# Side-chain replacements in a minibinder against a MarR family regulator

## The starting design

The starting design was a 92-residue minibinder that rested its second and third helices against the target, a MarR family DNA-binding transcriptional regulator from Caenispirillum bisanense. All structures and effects on binding described here were computed, and none was measured.

Target sequence: MSLFRPDASIGFLTTDVSRLIRRAFERELAASDLPLTVGQARTLAYVVAHAGRRQSALAERMGIEPMTLVNFLDQLEQLGLVERRPHPSDRRAKTVHTTPAAEPLLAALDAIAGRVRARVVAGLTPRRVDALIDTLEHIRDGLTGGEDAS

Starting binder sequence: GSSRRKEALIAAFADLFREAKISSPAQRQVAEFILRFMKFARRRPEDEYFRSIRKFLEYLREVPERRGDDEDSREQVRLYDRMLAVLDRFAQ

On binder helix 2, F33, F37 and F40 covered a largely nonpolar target surface formed by the loop around P35 and the helical residues L79, P104, L105 and A108. The binder's V30 lay against target Q78 and its R36 against P35, while its R43 formed a salt bridge with D33. Just beyond that helix, binder R44 touched target P104. From helix 3, F56 and Y59 met the target's T99 to A101 stretch, and L60 met its L79.

Each step made one or two replacements in the best design so far and was compared with that design.

## Step 1: F56A

F56A was predicted to be affinity-neutral. In helix 3, alanine still touched target A101, as phenylalanine had, and binder F33 gained a contact with target L81. The large ring therefore seemed to contribute little here. The starting design was retained.

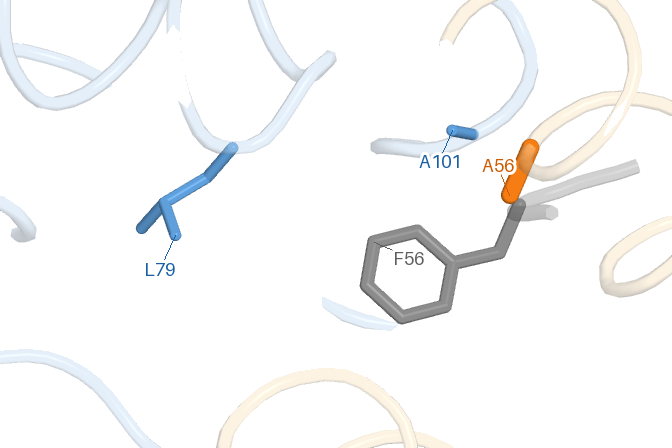
F56A beside target L79 and A101, with the old side chain gray, the new one orange and target residues blue. The close-ups each come from a single predicted structure, whose polar contacts are dashed; the discussion ignores those that don't recur across predictions.

## Step 2: F37K/R43Y

The computed verdict on F37K/R43Y was that binding worsened. Binder F37 had covered target P104 and L105, and R43 had paired with target D33. The variant could not be placed reliably, so its contacts were unknown. Putting a charge on a nonpolar patch and removing a salt bridge were both plausible costs, and the pair was dropped.

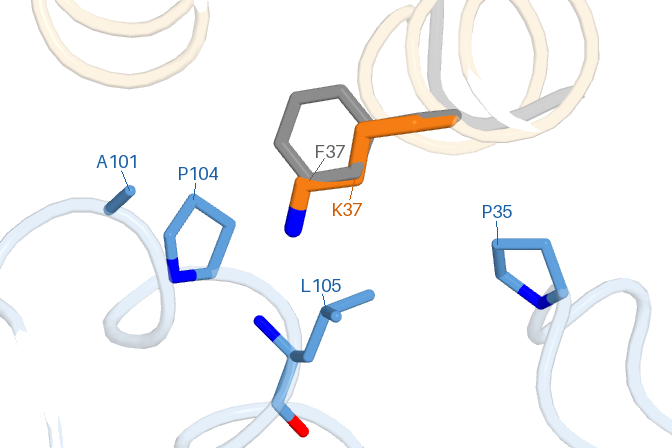
F37K laid onto the earlier design's pose, near target P35, A101, P104 and L105.

## Step 3: F40L

Relative to the best design so far, predicted binding deteriorated with F40L. The helix 2 ring had spanned the target's D33 to P35 loop and its P104, L105 and A108. Leucine gave no dependable pose and was rejected. Although hydrophobic, it probably lacked the breadth to bridge those surfaces.

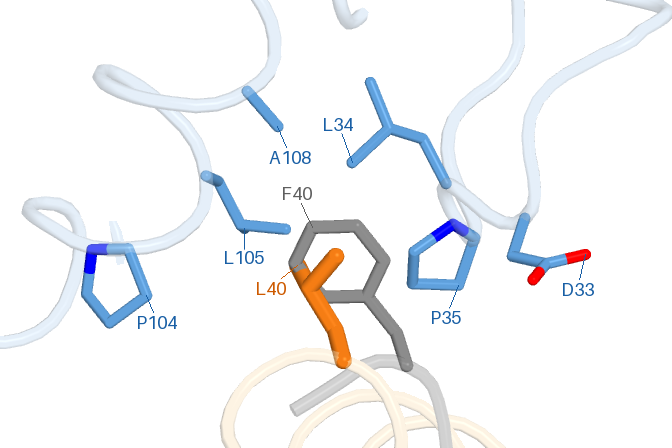
F40L among target D33, L34, P35, P104, L105 and A108.

## Step 4: R36K/Y59H

Modelled binding after R36K/Y59H was stronger. Lysine kept arginine's contact with target P35, while histidine in helix 3 kept P100 and A101 but gave up T99. Binder A26, F33 and L60 gained contacts with target Q78, L81 and G80, respectively. Binder F37 and F40 lost target L105, and F40 also lost P104.

The somewhat smaller side chains may have let the helices settle differently, but neither could be credited alone. Both were carried forward.

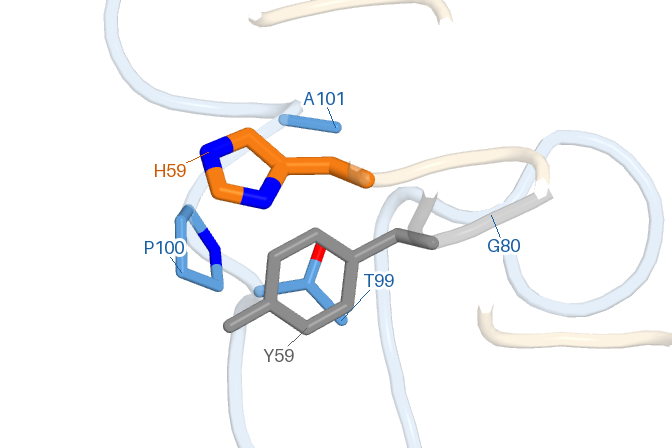
Y59H beside target G80, T99, P100 and A101.

## Step 5: V30L/F40L

With V30L/F40L in place, predicted binding fell sharply. In helix 2, V30 had rested on target Q78, and F40 on target L34, P35 and A108. No trustworthy pose emerged, and the pair was discarded. Since F40L had already been unfavorable, the loss could not be pinned on the larger residue at position 30.

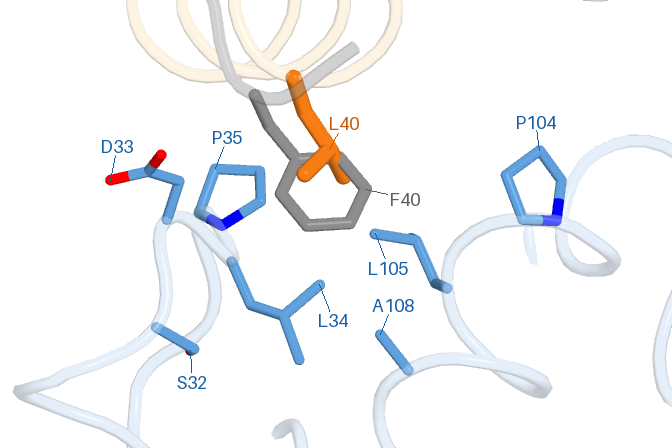
F40L between the target's S32 to P35 stretch and its P104, L105 and A108.

## Step 6: F40Y/H59Y

F40Y/H59Y was predicted to be strongly affinity-reducing. Binder F40 had lain against target L34, P35 and A108, and H59 against P100 and A101; the variant's placement was uncertain. A hydroxyl at position 40 may have been hard to accommodate on that nonpolar surface, but the return to tyrosine at 59 also undid part of step 4. Neither was kept.

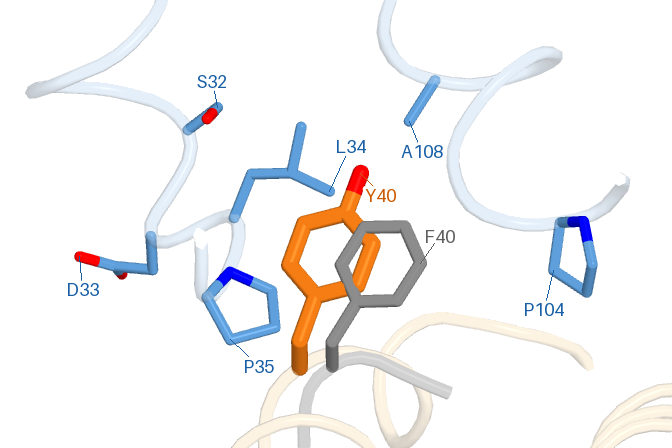
F40Y near target S32, D33, L34, P35, P104 and A108.

## Step 7: F40L

The verdict on F40L, now alone in the step 4 design, was much worse predicted binding. Once the ring on target L34, P35 and A108 was removed, there was again no reliable pose. This replacement was thus enough to account for a loss like that of step 5, and phenylalanine stayed.

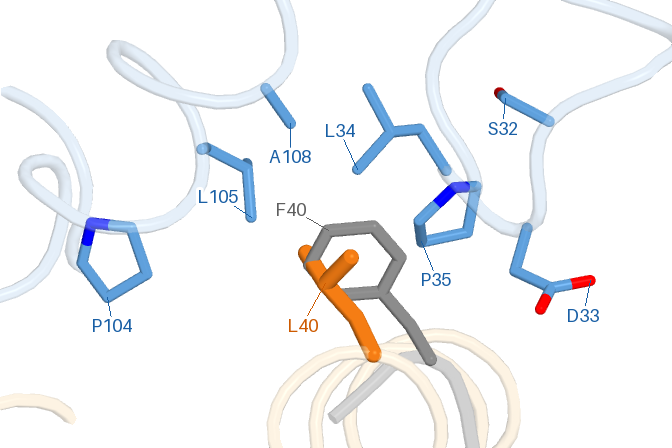
F40L with target S32 to P35, P104, L105 and A108.

## Step 8: L60Q/R66Y

Against the best design so far, computed binding declined with L60Q/R66Y. In helix 3, L60 had touched target G80, whereas glutamine hydrogen-bonded to the backbone of Q78. Tyrosine at 66 lost arginine's salt bridge with target E83 and found no lasting partner.

Binder H59 moved from target P100 and A101 to G80, A26 lost target Q78, and F37 and F40 regained target L105. The new contacts apparently did not repay the losses, and the pair was set aside.

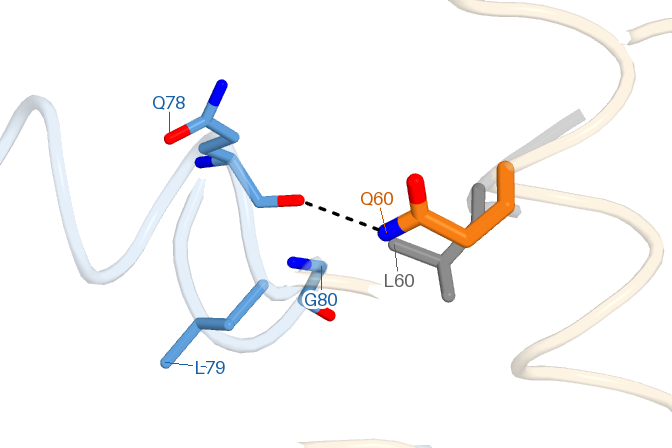
L60Q near target Q78, L79 and G80, with the old binder laid onto the new pose.

## Step 9: A26N

Binding after A26N was predicted to be far stronger. Asparagine in helix 2 lay against target Q78, as alanine had, and binder F37 recovered target L105. A small amide could suit a neighboring glutamine, but no new hydrogen bond appeared, and the contacts did not explain so large a gain. This became the best design so far.

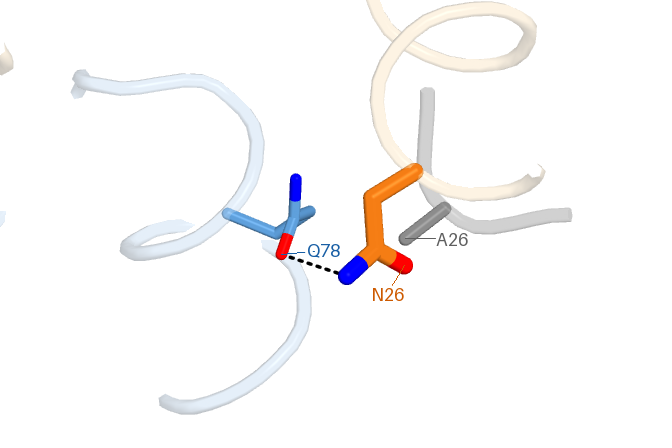
A26N beside target Q78.

## Step 10: F33W/V63L

With F33W/V63L, modelled binding dropped steeply. Binder F33 had nestled among target P35, L79, L81 and L105, while V63 in helix 3 had only grazed target G80. The variant had no credible pose and was rejected. Tryptophan may have overfilled the hydrophobic site, although the larger residue at 63 could also have been responsible.

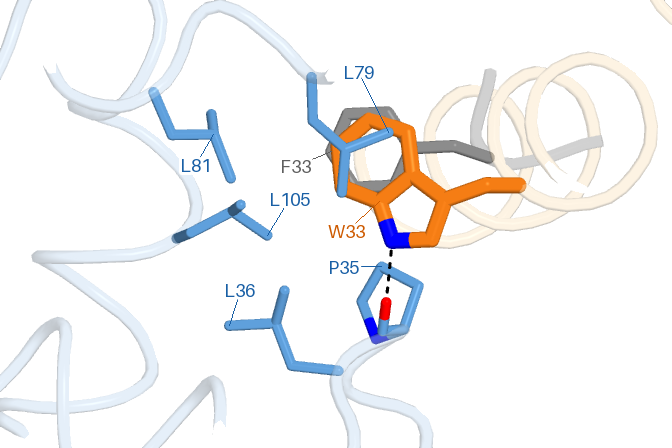
F33W among target P35, L36, L79, L81 and L105.

## Step 11: V30T/Y80I

V30T/Y80I came out as strongly affinity-reducing in the predictions. Binder V30 had brushed target Q78 and L79, and threonine brushed only L79. Position 80, in binder helix 4, held no stable target contact before or after.

Binder F37, R43 and H59 lost their contacts with target P104, S32 and P100, respectively, though Q29, F40 and H59 made new ones. Added polarity beside target L79, or disturbed packing within the binder, might have been the cause. Neither replacement was kept.

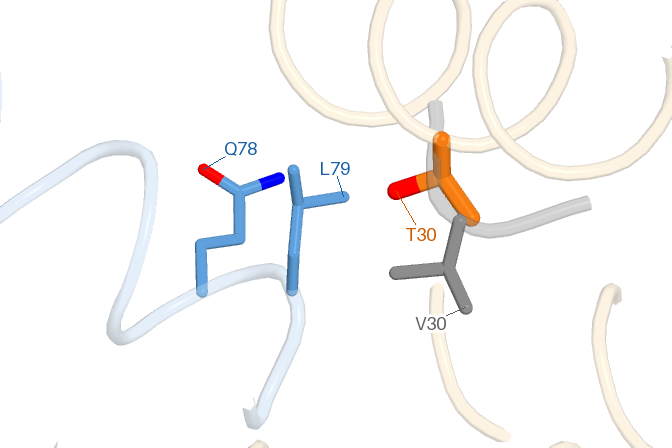
V30T beside target Q78 and L79.

## Step 12: V63Q

The computed verdict on V63Q was far worse binding. Where valine had skimmed target G80, glutamine hydrogen-bonded to the backbone of E77. Binder H59 traded target P100 for G80 and T99, target L105 passed from binder F33 to F40, and R43 lost its bond to target S32. The longer polar side chain may have made its hydrogen bond at the expense of the wider fit, so valine stayed.

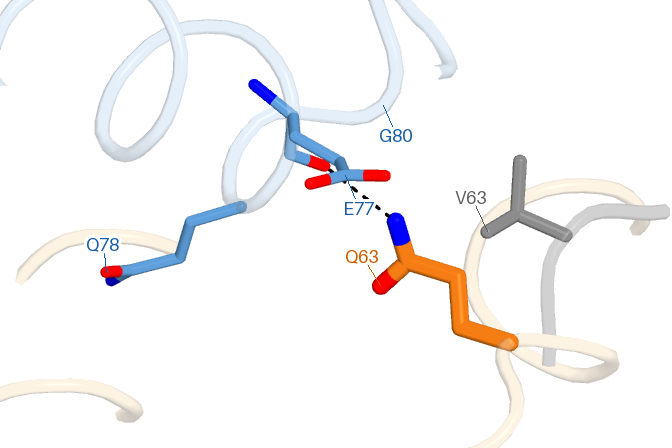
V63Q near target E77, Q78 and G80.

## Step 13: R66M

Compared with the best design so far, predicted binding deteriorated greatly with R66M. Uncharged methionine could not keep the salt bridge to target E83 and made no persistent contact. Binder F33 and F40 picked up some packing, but the F33, R43 and L60 contacts with target L105, S32 and G80 disappeared. Together with step 8, this suggested that helix 3 benefited from a positive charge here, and R66 was retained.

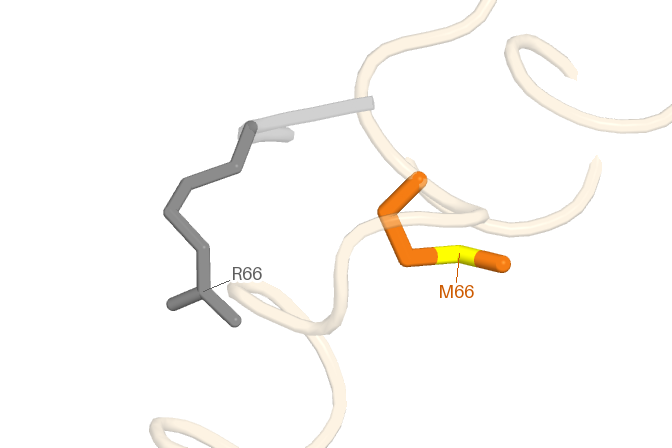
R66M with the old binder laid onto the new pose and no target residue close enough to be drawn.

## Step 14: F37Y/F40K

Expected binding after F37Y/F40K was much weaker. Binder F37 had covered target P104 and L105, and F40 had covered D33, L34, P35 and A108. The variant could not be positioned with confidence and was dropped. Both replacements brought polar groups to a mostly hydrophobic surface; lysine seemed the likelier problem, given the earlier losses at position 40, but was not tested alone.

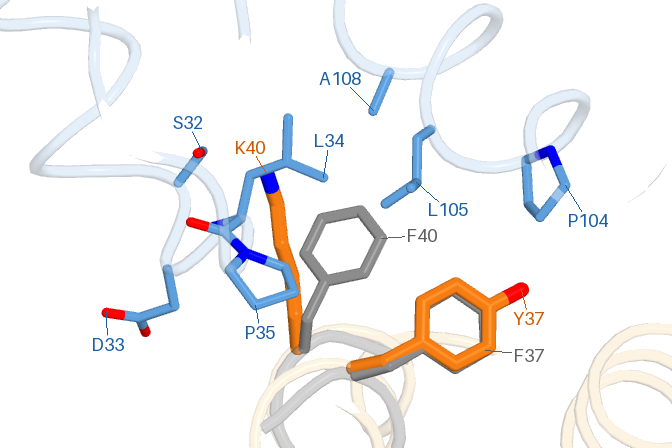
F37Y/F40K laid onto the earlier design's pose, near target S32 to P35, P104, L105 and A108.

## Step 15: R43L

With R43L in place, computed binding fell a long way. Arginine in helix 2 had hydrogen-bonded to the backbone of target S32, whereas leucine made no lasting contact, and nothing else at the interface changed. This edge of the site appeared to need a long side chain able to donate hydrogen bonds. Arginine stayed.

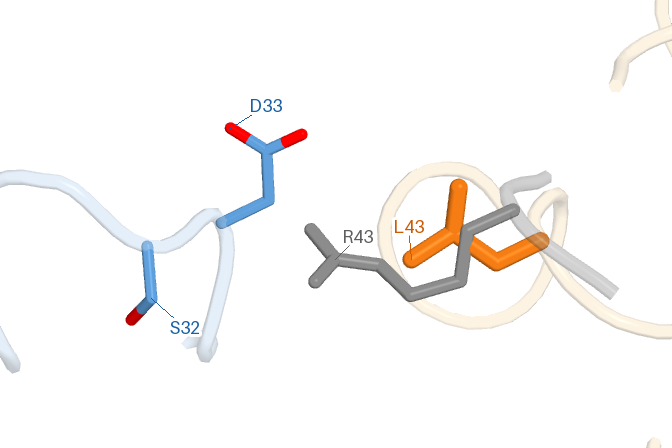
R43L near target S32 and D33.

## Step 16: Q29K/F33L

Q29K/F33L was predicted to reduce affinity greatly. At binder position 29, lysine grazed target Q78 and L79 just as glutamine had. Leucine at 33 kept target P35 and L79 but no longer reached L81 or L105, and binder F40 lost P35. An underfilled hydrophobic site was the likelier explanation, though the added charge could not be excluded. The pair was rejected.

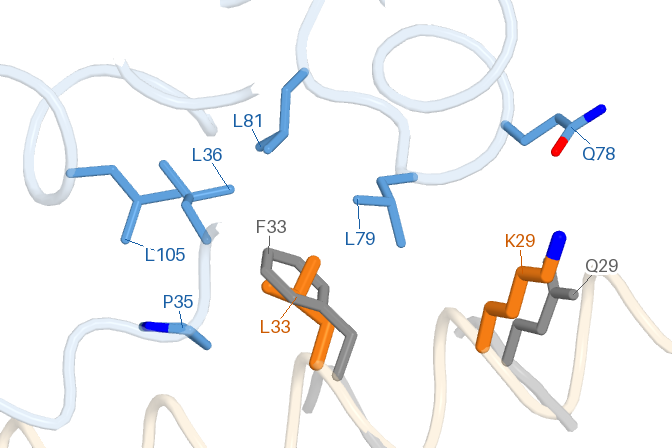
Q29K/F33L near target P35, L36, Q78, L79, L81 and L105.

## Step 17: K36R/V63F

The modelled verdict on K36R/V63F was worse binding. Arginine touched target P35 as lysine had, and phenylalanine at 63 lay against target E77 and G80, which was more contact than valine had made. The contacts did not explain the decline, which could have come from either the added bulk or the partial reversal of step 4. Neither replacement was carried forward.

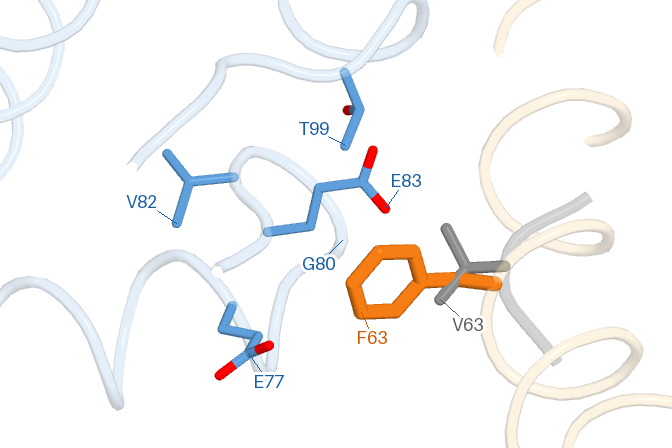
V63F near target E77, G80, V82, E83 and T99.

## Step 18: K55T/F56L

Relative to the best design so far, predicted binding improved with K55T/F56L. In helix 3, threonine gave up lysine's salt bridge with target E103 and settled against P100 and A101. Leucine rested on A101, where phenylalanine had only brushed A101 and P104.

The pose shifted: binder F40 regained target P104 and L105, and R44 took over the salt bridge with E103. Binder R43 lost its bond to target S32, and L60 lost target G80 and A101. The smaller side chains may together have allowed a closer fit, and both were kept.

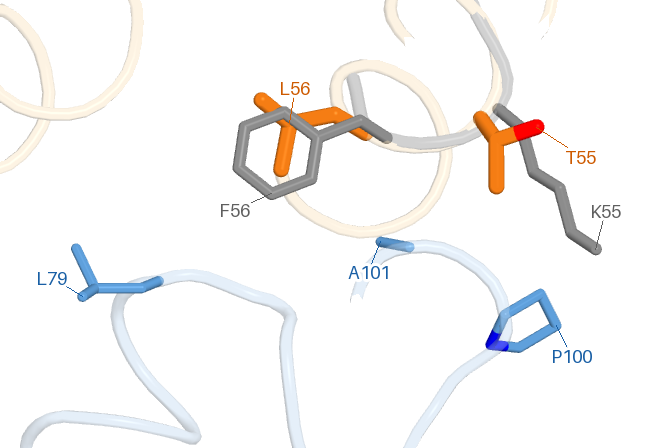
K55T/F56L near target L79, P100 and A101, with the old binder laid onto the new pose.

## The final design

The best design overall carried A26N/R36K/K55T/F56L/Y59H. It had a confidently modelled interface and was predicted to bind far better than the start.

Final binder sequence: GSSRRKEALIAAFADLFREAKISSPNQRQVAEFILKFMKFARRRPEDEYFRSIRTLLEHLREVPERRGDDEDSREQVRLYDRMLAVLDRFAQ

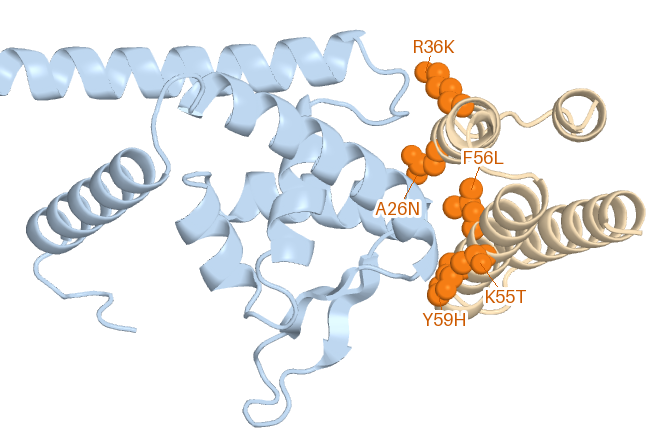
The final complex, with the target pale blue, the binder pale orange and side chains that differ from the start as orange spheres.

## What this target wants from a binder

The predictions favored a hydrophobic center built from binder F33, F37 and F40, covering target P35, L79, L81, P104, L105 and A108. The evidence was firmest for F40, where even leucine alone was unfavorable. Variants that changed F33 or F37 also lost ground, but always included a second replacement.

Around that center, they favored arginines at binder positions 43 and 66. In the final pose these paired with target D33 and E77, while binder R44 paired with E103. Binder E62 lay near target E83, a possible repulsion that was never tested.

Against target P100 and A101, the predictions favored the moderately sized T55, L56 and H59. These, like K36 beside target P35, arrived in paired replacements. Asparagine at binder position 26 was strongly favored on its own, for unclear reasons, as it was not among the final pose's main contacts.

The changes to avoid, by these predictions, were resizing the central rings or making them polar, removing the flanking arginines, and enlarging binder V63. An extra hydrogen bond or more contact did not by itself mean better predicted binding.